# An antibody Fv against a HicA family toxin

Let's begin with a phenylalanine, the middle one of three in a row, sitting just past the end of a strand. It offers a partner both an aromatic ring and backbone hydrogen bonds. It belongs to our target, a type II toxin-antitoxin system HicA family toxin from Nitrobacteraceae.

The target sequence: MGAISKAMRRNESYQKLSAYLSEQGYPFEPVHGSKHPYLLVDLKQGSKVKFFFPASASDHRSADNCVAQIKRLIRERLGGQFHHDAP

The starting antibody Fv: VH: EVQLVESGGGLVQPGGSLRLSCVASGLTLSNYGMSWVRQAPGKGLEWVSAISVYYDFTYYSDSVKGRFTISRDSSMNTLYLQMDSLRVEDTAVYFCARGPKEDPDVVNMPPDYFEYWGQGTLVTVSS VL: QSVVTQPPSVSAAPGQKVTISCSGGSFDSDSDYVSWYQQLPGTAPKLLIYDNNKRPSGIPDRFSGSKSGTSATLDITGLQTGDEADYYCGTFDSNHFRLVFGGGTKLTVL

Backbone model:
Amino acid sequence: MGAISKAMRRNESYQKLSAYLSEQGYPFEPVHGSKHPYLLVDLKQGSKVKFFFPASASDHRSADNCVAQIKRLIRERLGGQFHHDAP
Amino acid sequence: EVQLVESGGGLVQPGGSLRLSCVASGLTLSNYGMSWVRQAPGKGLEWVSAISVYYDFTYYSDSVKGRFTISRDSSMNTLYLQMDSLRVEDTAVYFCARGPKEDPDVVNMPPDYFEYWGQGTLVTVSS
Amino acid sequence: QSVVTQPPSVSAAPGQKVTISCSGGSFDSDSDYVSWYQQLPGTAPKLLIYDNNKRPSGIPDRFSGSKSGTSATLDITGLQTGDEADYYCGTFDSNHFRLVFGGGTKLTVL
């Protein structure tokens, strides 16, 4: 995380997304010099996605929604059986 | 002929509900994000809501969040807007619009332009 | 800031050129794409320009768009009386995950 801005480190959506992905063992890279902020998420098996999140998190419900959305993405892409790395 | 056709508009009292439909013909809604955009009489365009195709992510303007629900038919040719707790300021022509083709690897990004539009359906909220 | 500003009106004679501006604090110079729409009286909007400067099929090249910094423009050359309409720019506000339209510009062809 040493290369990301203070604003991104304080972004609640980023905090919750990064915590979830780290806990589940999905590698990710924050990208904040592009058009819009996103995480480049390695779903493994050669599958990467750009997952966008609000640059300004206005409330905690927006961040919780991002986590629900990335869980849904993972479930849909990996067939529901592999929401997480091995226990 | 390529068409988006909205229906379900009408006169309703404040606090009431309406359900709008948008049916596509001659074009597919598969792989495309969809949106509702409204225009109050004599006013400009205001974005209302959008839905993605691959993961059915939904997005709402602050003015309608918690009151309106966007959804679509699994057949991918019909878009809906359930409007609850209607207010006088919701009075507008409501347009259905199709956004760009979505990329399943570019996620959580609502449509940012609309090439196809319906002709709109009028919603009037009045006592 | 989420406000996108357009002049309320512009006018020019047939055959002339007009430029309509679109600017706002929510435009990041390189990150948010701009689209332009024509709305003839009593009709739905019609897409003229997307991705700052691209024309969909069927839009003549006398309509052109550009974006520089926090400002975008629509140029219309060879004005025709049929170009009298309201023109809107639209962009995505990535700070708040919402679409924003400008307030609209009424074009009068004198």

Every structure and binding effect here is a prediction, not a measurement. Numbering runs sequentially along each chain. Antibody residues carry VH or VL, and unmarked residues are the target's.

Our phenylalanine is Phe52. VH CDR3 runs alongside it and the preceding strand, VH CDR2 lies against the helix bearing Gln69 through Arg77, and VL meets the loops around His36 and Ala55. Each variant is built on, and compared with, the best design so far, which we call the template.

## The helix and the strand

We start with VH Tyr55His + Asp105Asn. VH Tyr55 rests on Leu73, Glu76 and Arg77, with a backbone hydrogen bond to Arg72. VH Asp105 pairs its backbone with Lys50 and forms a salt bridge with Arg77. The modelled interface is essentially unchanged, so the template stays. The histidine hydrogen-bonds to Glu76 and Arg77, perhaps offsetting the salt bridge that asparagine gives up.

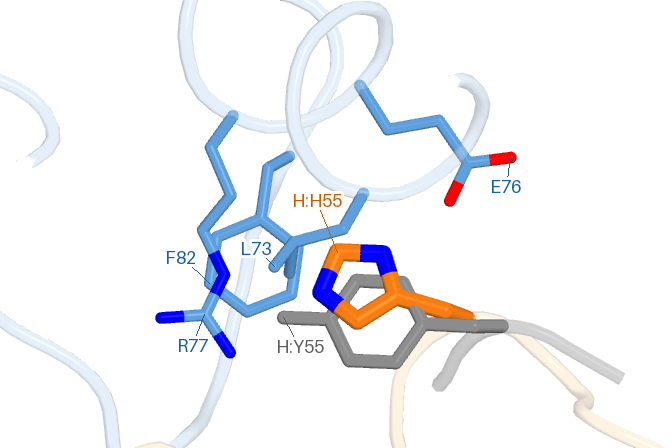
VH Tyr55His beside Leu73, Glu76, Arg77 and Phe82, with the old side chain gray, the new one orange and target residues blue. Only one of the repeated predictions is pictured each time, with dashes for its possible hydrogen bonds; the text goes by what most predictions agree on, which may be fewer bonds.

Next comes VH Tyr55Gln + Val107Lys. Besides the ring on the helix, this changes a valine that touches Phe51 and Leu73 and pairs its backbone with Lys50 and Phe52. The modelled interface deteriorates sharply, and no reliable placement emerges. Putting a charge on that greasy patch is plausibly costly, though losing the ring may matter too.

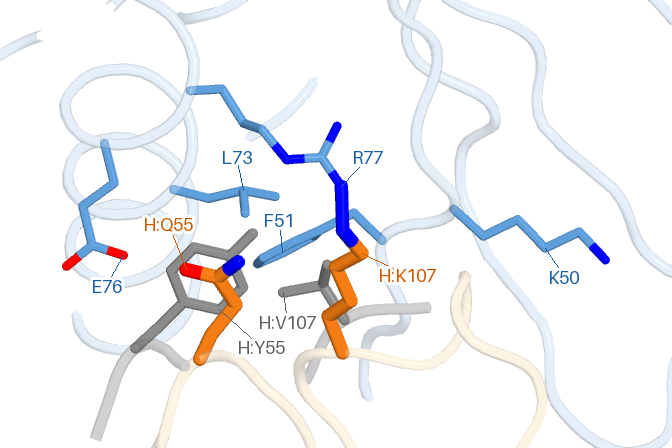
VH Tyr55Gln + Val107Lys with Lys50, Phe51, Leu73, Glu76 and Arg77.

VH Tyr55Val + Asn108Gln pairs the same helix position with an asparagine that lies on Phe51 and hydrogen-bonds to Gln69 and the Phe52 backbone. Again the modelled interface deteriorates severely, leaving the pose uncertain. Glutamine may be too long for those bonds, and valine too short to cover the helix.

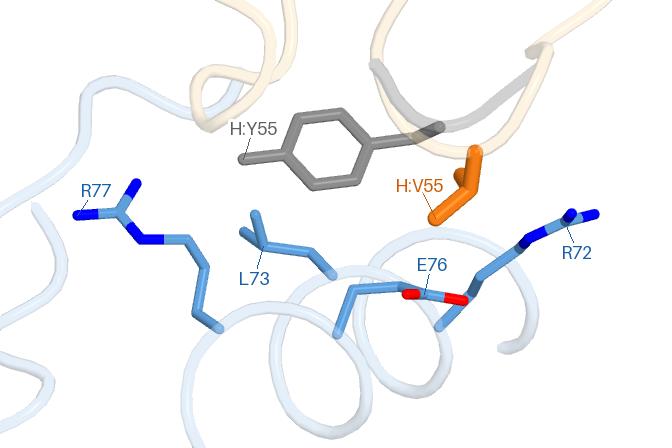
VH Tyr55Val, laid onto the template's pose, with Arg72, Leu73, Glu76 and Arg77.

## The target's loops

Now consider VL Ser31Ile + Asn95Asp. VL Ser31 touches Lys35 and bonds through its backbone to His36, while VL Asn95 shares a backbone hydrogen bond with Ser56. The modelled interface improves, and this becomes the template. Yet the isoleucine only grazes Ser34, Lys35 and His36, and the aspartate simply rests on Ser56. These contacts don't explain the gain.

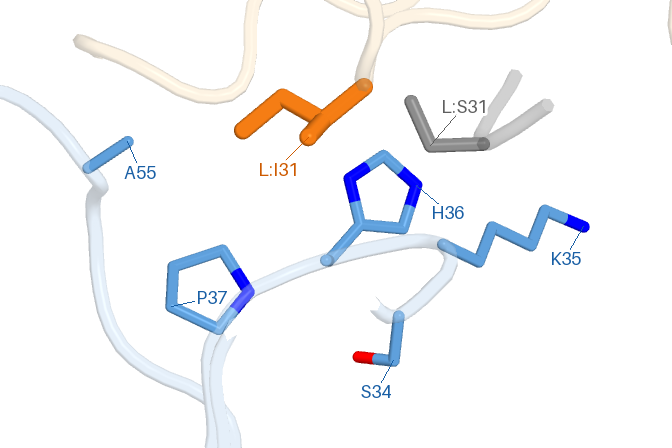
VL Ser31Ile with Ser34, Lys35, His36, Pro37 and Ala55.

## Along VH CDR3 and CDR2

VH Asp105Asn + Pro110Phe changes the salt-bridge partner of Arg77 and a proline with no lasting target contact. The modelled interface deteriorates greatly, with no dependable pose. Because this asparagine was tolerated earlier, suspicion falls on losing a proline that may shape the loop, although the background differs.

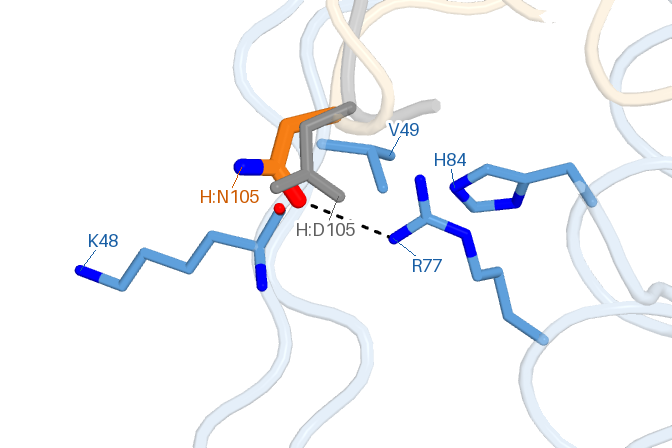
VH Asp105Asn with Lys48, Val49, Arg77 and His84.

VH Asn108Asp + Pro110Phe combines that proline mutation with one at the asparagine linking Phe52 and Gln69. Here too the modelled interface deteriorates steeply, and the model cannot settle on a complex. Aspartate lacks the amide's hydrogen-bond donor, but the proline's removal could be enough by itself.

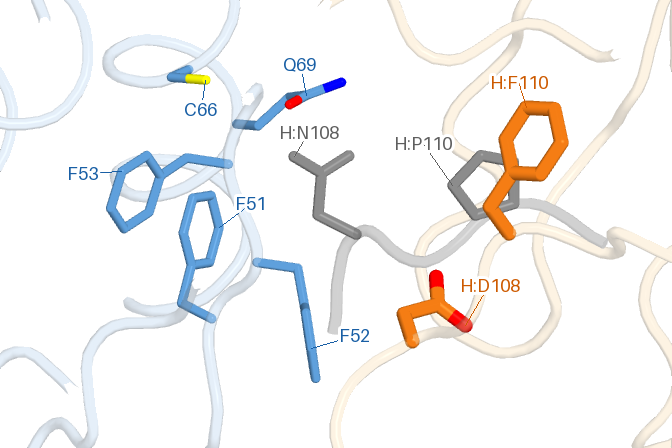
VH Asn108Asp + Pro110Phe, laid onto the template's pose, with Phe51, Phe52, Phe53, Cys66 and Gln69.

With VH Tyr55Arg + Asn108Arg, we replace the ring against Leu73 and Arg77 and the amide against Phe51. The modelled interface deteriorates drastically, and no convincing arrangement is found. One arginine may be repelled by Arg72 and Arg77, and the other may be too bulky beside the strand.

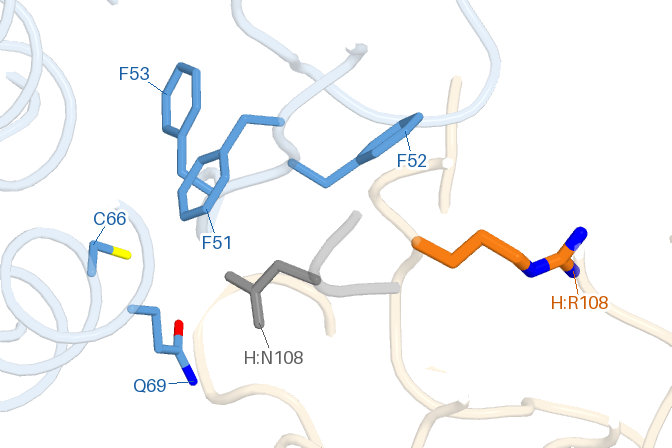
VH Asn108Arg, laid onto the template's pose, with Phe51, Phe52, Phe53, Cys66 and Gln69.

Take VH Tyr55His + Lys101Arg + Asp105Gln. The tyrosine and aspartate both engage Arg77, while the lysine has no regular partner on the target. This time the modelled interface improves, and all three mutations enter the template.

VH His55 hydrogen-bonds to Glu76 and Arg77, and VH Arg101 stays out of contact. VH Gln105 gives up the salt bridge, lies along Lys50 and bonds to the Lys48 backbone. VH Asp103 now forms a salt bridge with Lys50, VH Tyr59 bonds to Gln69 and VH Phe57 reaches Leu73, although backbone bonds from VH Pro104 and Val107 to Arg77 and Phe52, respectively, disappear. The loop seems to settle differently, but no single mutation can take the credit.

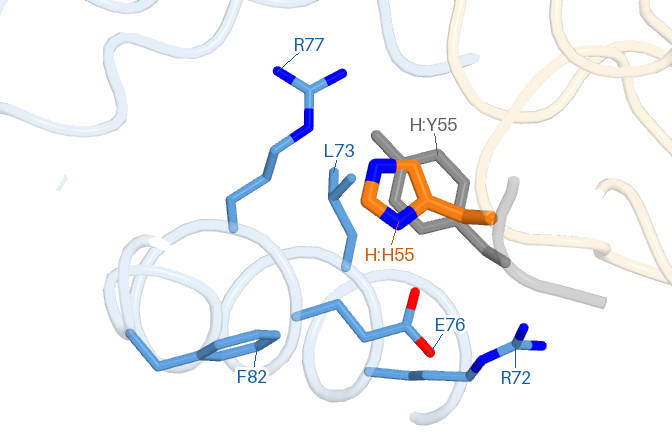
VH Tyr55His with Arg72, Leu73, Glu76, Arg77 and Phe82.

## The hydrophobic patch and its neighbors

In VH Val107Ala + VL Asp95Trp, the valine currently sits among Val49, Phe51 and Leu73, and the aspartate only brushes Pro54 through Ser56. The modelled interface deteriorates. Alanine keeps Leu73 but loses Val49 and Phe51, and the tryptophan lies on Ser56. An underfilled patch is a likely contributor.

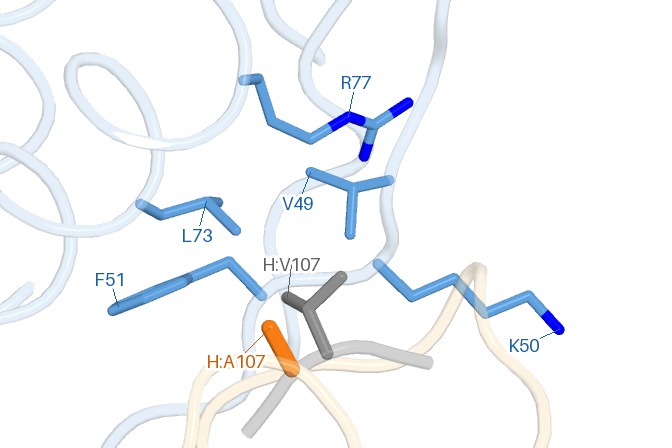
VH Val107Ala with Val49, Lys50, Phe51, Leu73 and Arg77.

What about VH Val107Ile + VL Tyr33Glu, which enlarges that valine and replaces a ring lying against Lys35? The modelled interface deteriorates here as well. Isoleucine keeps the hydrophobic contacts and glutamate forms a salt bridge with Lys35, but the bonds from VH Tyr59 to Gln69 and VH Asp103 to Lys50 vanish. The extra bulk may nudge the loop out of place.

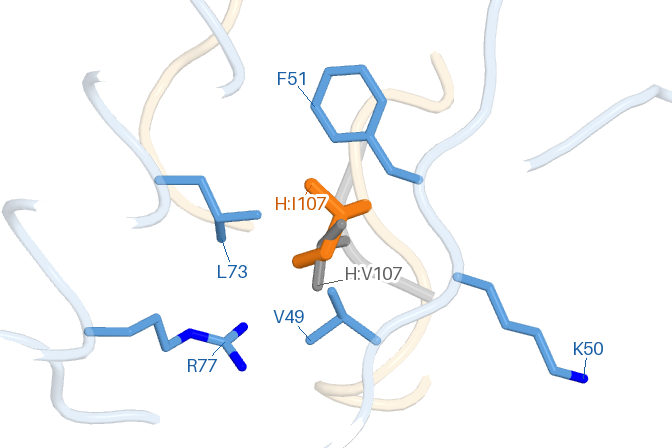
VH Val107Ile with Val49, Lys50, Phe51, Leu73 and Arg77.

VH Gln105Asp + VL Asp95Asn restores two starting residues, replacing the glutamine along Lys48 and Lys50 and the aspartate near Ser56. The result is a large deterioration of the modelled interface. The Arg77 salt bridge returns, while VH Asp103 and Tyr59 again lose their partners. This suggests that at least one of the replaced residues matters, and that the old bridge is poor compensation.

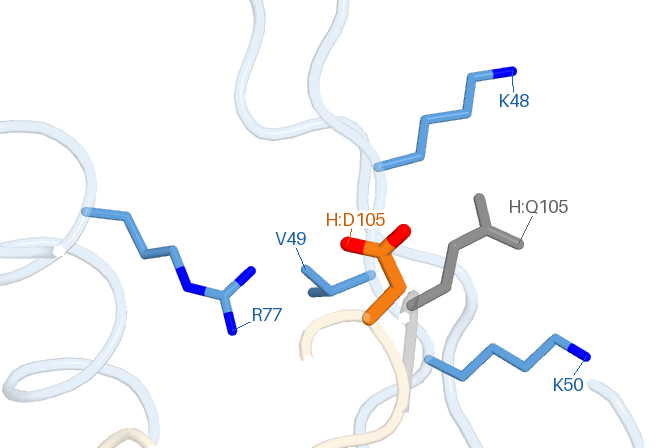
VH Gln105Asp with Lys48, Val49, Lys50 and Arg77.

## Around His36 and Phe52

VL Phe92Trp + Phe97Tyr alters two rings, the first against His36 and the second against Phe52, Phe53 and Pro54. The modelled interface deteriorates badly, and the pose becomes unreliable. These spaces may have no room for a larger ring or an added hydroxyl.

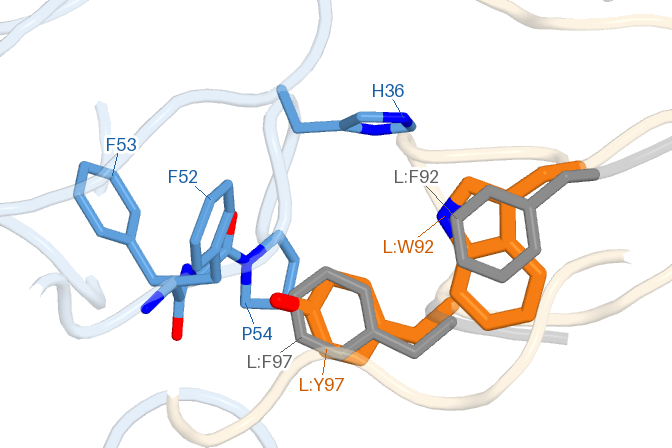
VL Phe92Trp + Phe97Tyr with His36, Phe52, Phe53 and Pro54.

In VL Tyr33Gln + Ser94Asp, the tyrosine leans on Lys35 and the serine just skims His36, Pro54 and Ala55. The modelled interface holds about level, and we keep the template. Glutamine loses touch with the target, while aspartate bonds to His36 and pairs its backbone with Ala55, so loss and gain may cancel.

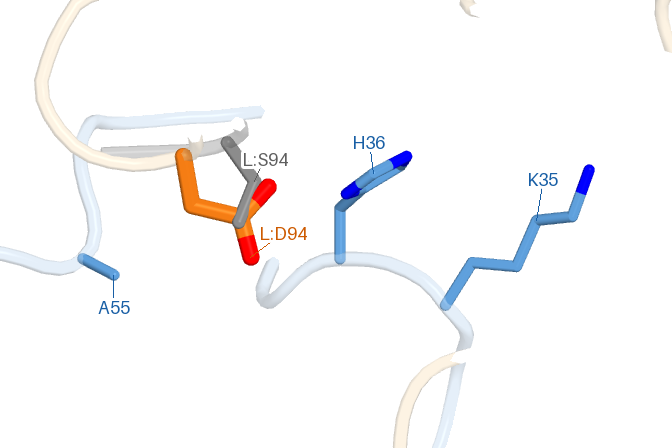
VL Ser94Asp with Lys35, His36 and Ala55.

## Back to the helix and strand

We turn to VH His55Glu + Phe57Tyr. The histidine bonds to Glu76 and Arg77, and the phenylalanine covers Gln69, Arg72 and Leu73. The modelled interface deteriorates. Glutamate gains a salt bridge with Arg77 but sits close to the equally negative Glu76, and tyrosine bonds to the Gln69 backbone but leaves Leu73. Either drawback could outweigh the new bonds.

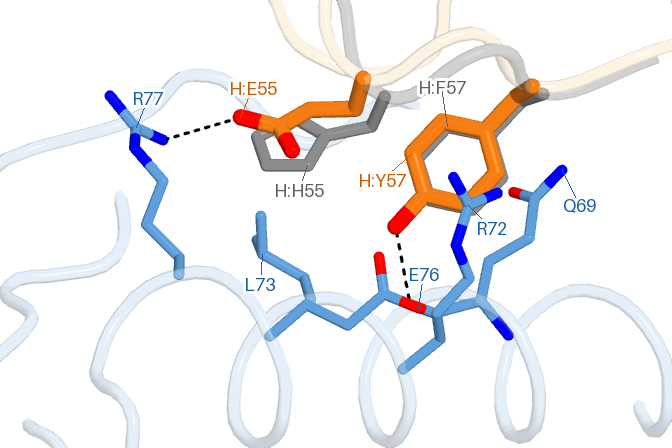
VH His55Glu + Phe57Tyr with Gln69, Arg72, Leu73, Glu76 and Arg77.

VH Gln105Asn + Asn108Asp + VL His96Gly changes the glutamine along Lys50, the asparagine between Phe52 and Gln69, and a histidine with no persistent target contact. The modelled interface deteriorates heavily, giving no trustworthy pose. Every variant that replaces VH Asn108 has fared this way, which implicates its amide, though it never changes alone.

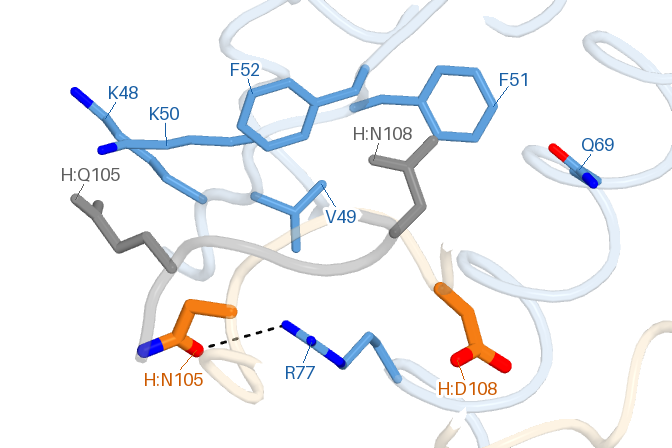
VH Gln105Asn + Asn108Asp with Lys48, Val49, Lys50, Phe51, Phe52, Gln69 and Arg77.

## The rim of the site

VH Tyr54Arg + VL Asp32Tyr involves two residues that make no consistent contact with the target. The modelled interface improves, and we carry both forward. The arginine only grazes Arg77, and the tyrosine remains out of contact. However, VL Ile31 now touches Pro37 and bonds through its backbone to His36, and VH Val106 meets Lys50. The benefit may come indirectly, through loop positioning.

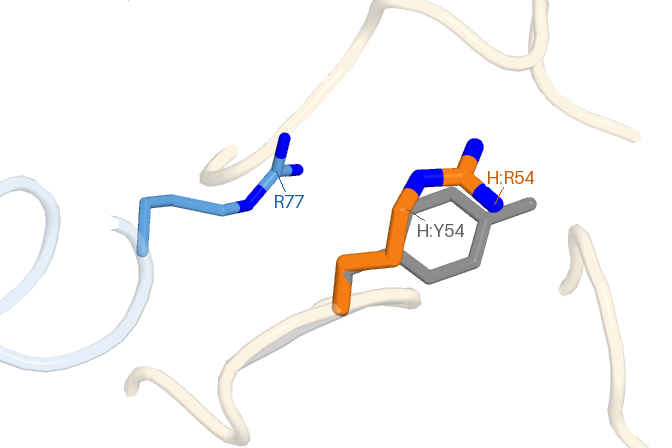
VH Tyr54Arg with Arg77.

Now take VH Tyr59Phe + Asp112Lys + VL Tyr33Leu. VH Tyr59 bonds to Gln69, VH Asp112 forms a salt bridge with Lys35 and a hydrogen bond with His36, and VL Tyr33 flanks Lys35. The modelled interface deteriorates. All these interactions fade, and VH His55 loses Arg77. Removing a hydroxyl and reversing a charge near Lys35 are both plausible causes.

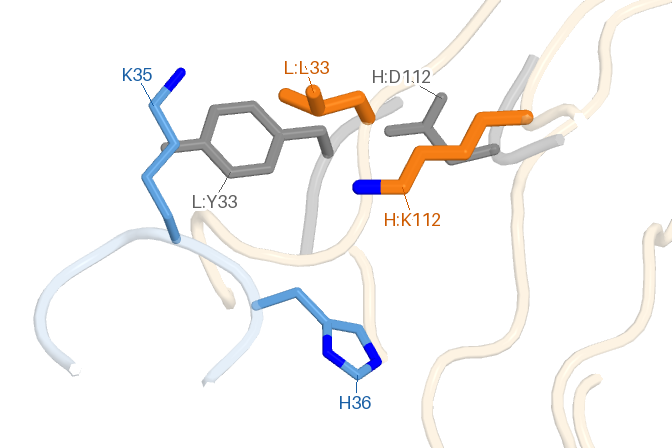
VH Asp112Lys + VL Tyr33Leu with Lys35 and His36.

In VL Ile31Trp + Ser94Tyr + Phe97His, the isoleucine meets His36 and Pro37, the serine bonds to His36 and Ala55, and the phenylalanine covers Phe52 through Pro54. The modelled interface deteriorates. Tryptophan spreads across the His36 loop, but tyrosine loses the serine's hydrogen bonds and histidine disengages from the target. Broader contact at the rim apparently cannot repay those losses.

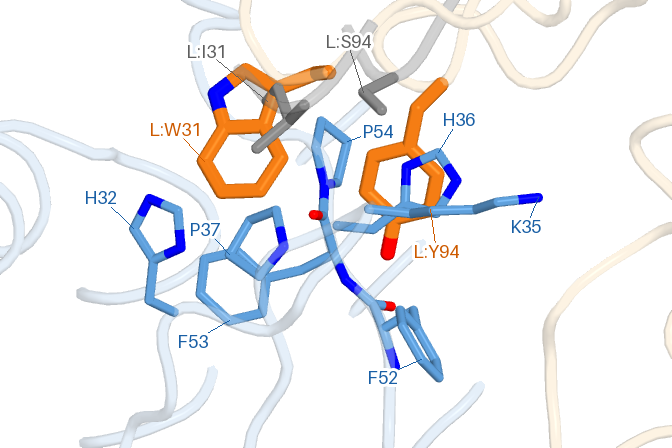
VL Ile31Trp + Ser94Tyr with His32, Lys35, His36, Pro37, Phe52, Phe53 and Pro54.

## The whole interface

The best design carries VH Tyr54Arg + Tyr55His + Lys101Arg + Asp105Gln and VL Ser31Ile + Asp32Tyr + Asn95Asp. Its modelled interface is confidently placed and greatly improved over the start.

Its sequence: VH: EVQLVESGGGLVQPGGSLRLSCVASGLTLSNYGMSWVRQAPGKGLEWVSAISVRHDFTYYSDSVKGRFTISRDSSMNTLYLQMDSLRVEDTAVYFCARGPREDPQVVNMPPDYFEYWGQGTLVTVSS VL: QSVVTQPPSVSAAPGQKVTISCSGGSFDSDIYYVSWYQQLPGTAPKLLIYDNNKRPSGIPDRFSGSKSGTSATLDITGLQTGDEADYYCGTFDSDHFRLVFGGGTKLTVL

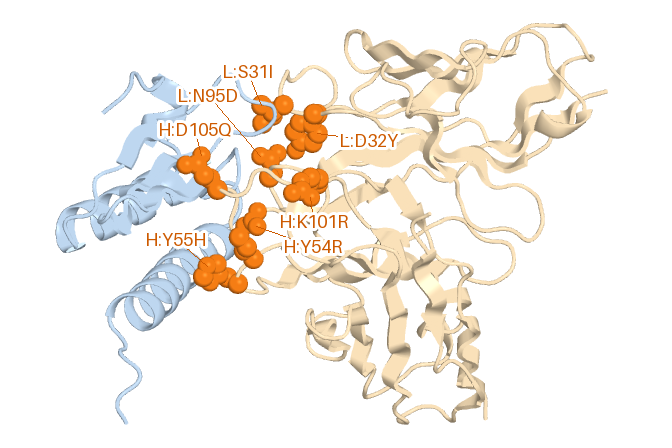
The final complex, with the target pale blue, the antibody pale orange and side chains that differ from the start as orange spheres.

So what does this target want? Mutations always came in groups, so these preferences are inferences. At the center, the predictions favor backbone pairing with Lys50, a modest hydrophobe like VH Val107 on Val49, Phe51 and Leu73, and the short amide of VH Asn108 between Phe52 and Gln69. Close by, they favor neutral VH Gln105 and acidic VH Asp103 at Lys50, with VH Pro110 left in place.

On the helix, they favor a polar ring like VH His55 at Glu76 and Arg77, the plain ring of VH Phe57, and the hydroxyl of VH Tyr59 at Gln69. On the loops, they favor VL Phe92 against His36 and VL Phe97 against Phe52, a small polar side chain like VL Ser94, and acids like VH Asp112 and VL Asp51 near Lys35.

They disfavor charge at VH positions 55, 107 and 108, resizing the central valine, and making the VL phenylalanines larger or more polar. Above all, a new salt bridge is no guarantee of a better modelled interface when the surrounding packing and hydrogen bonds are given up for it.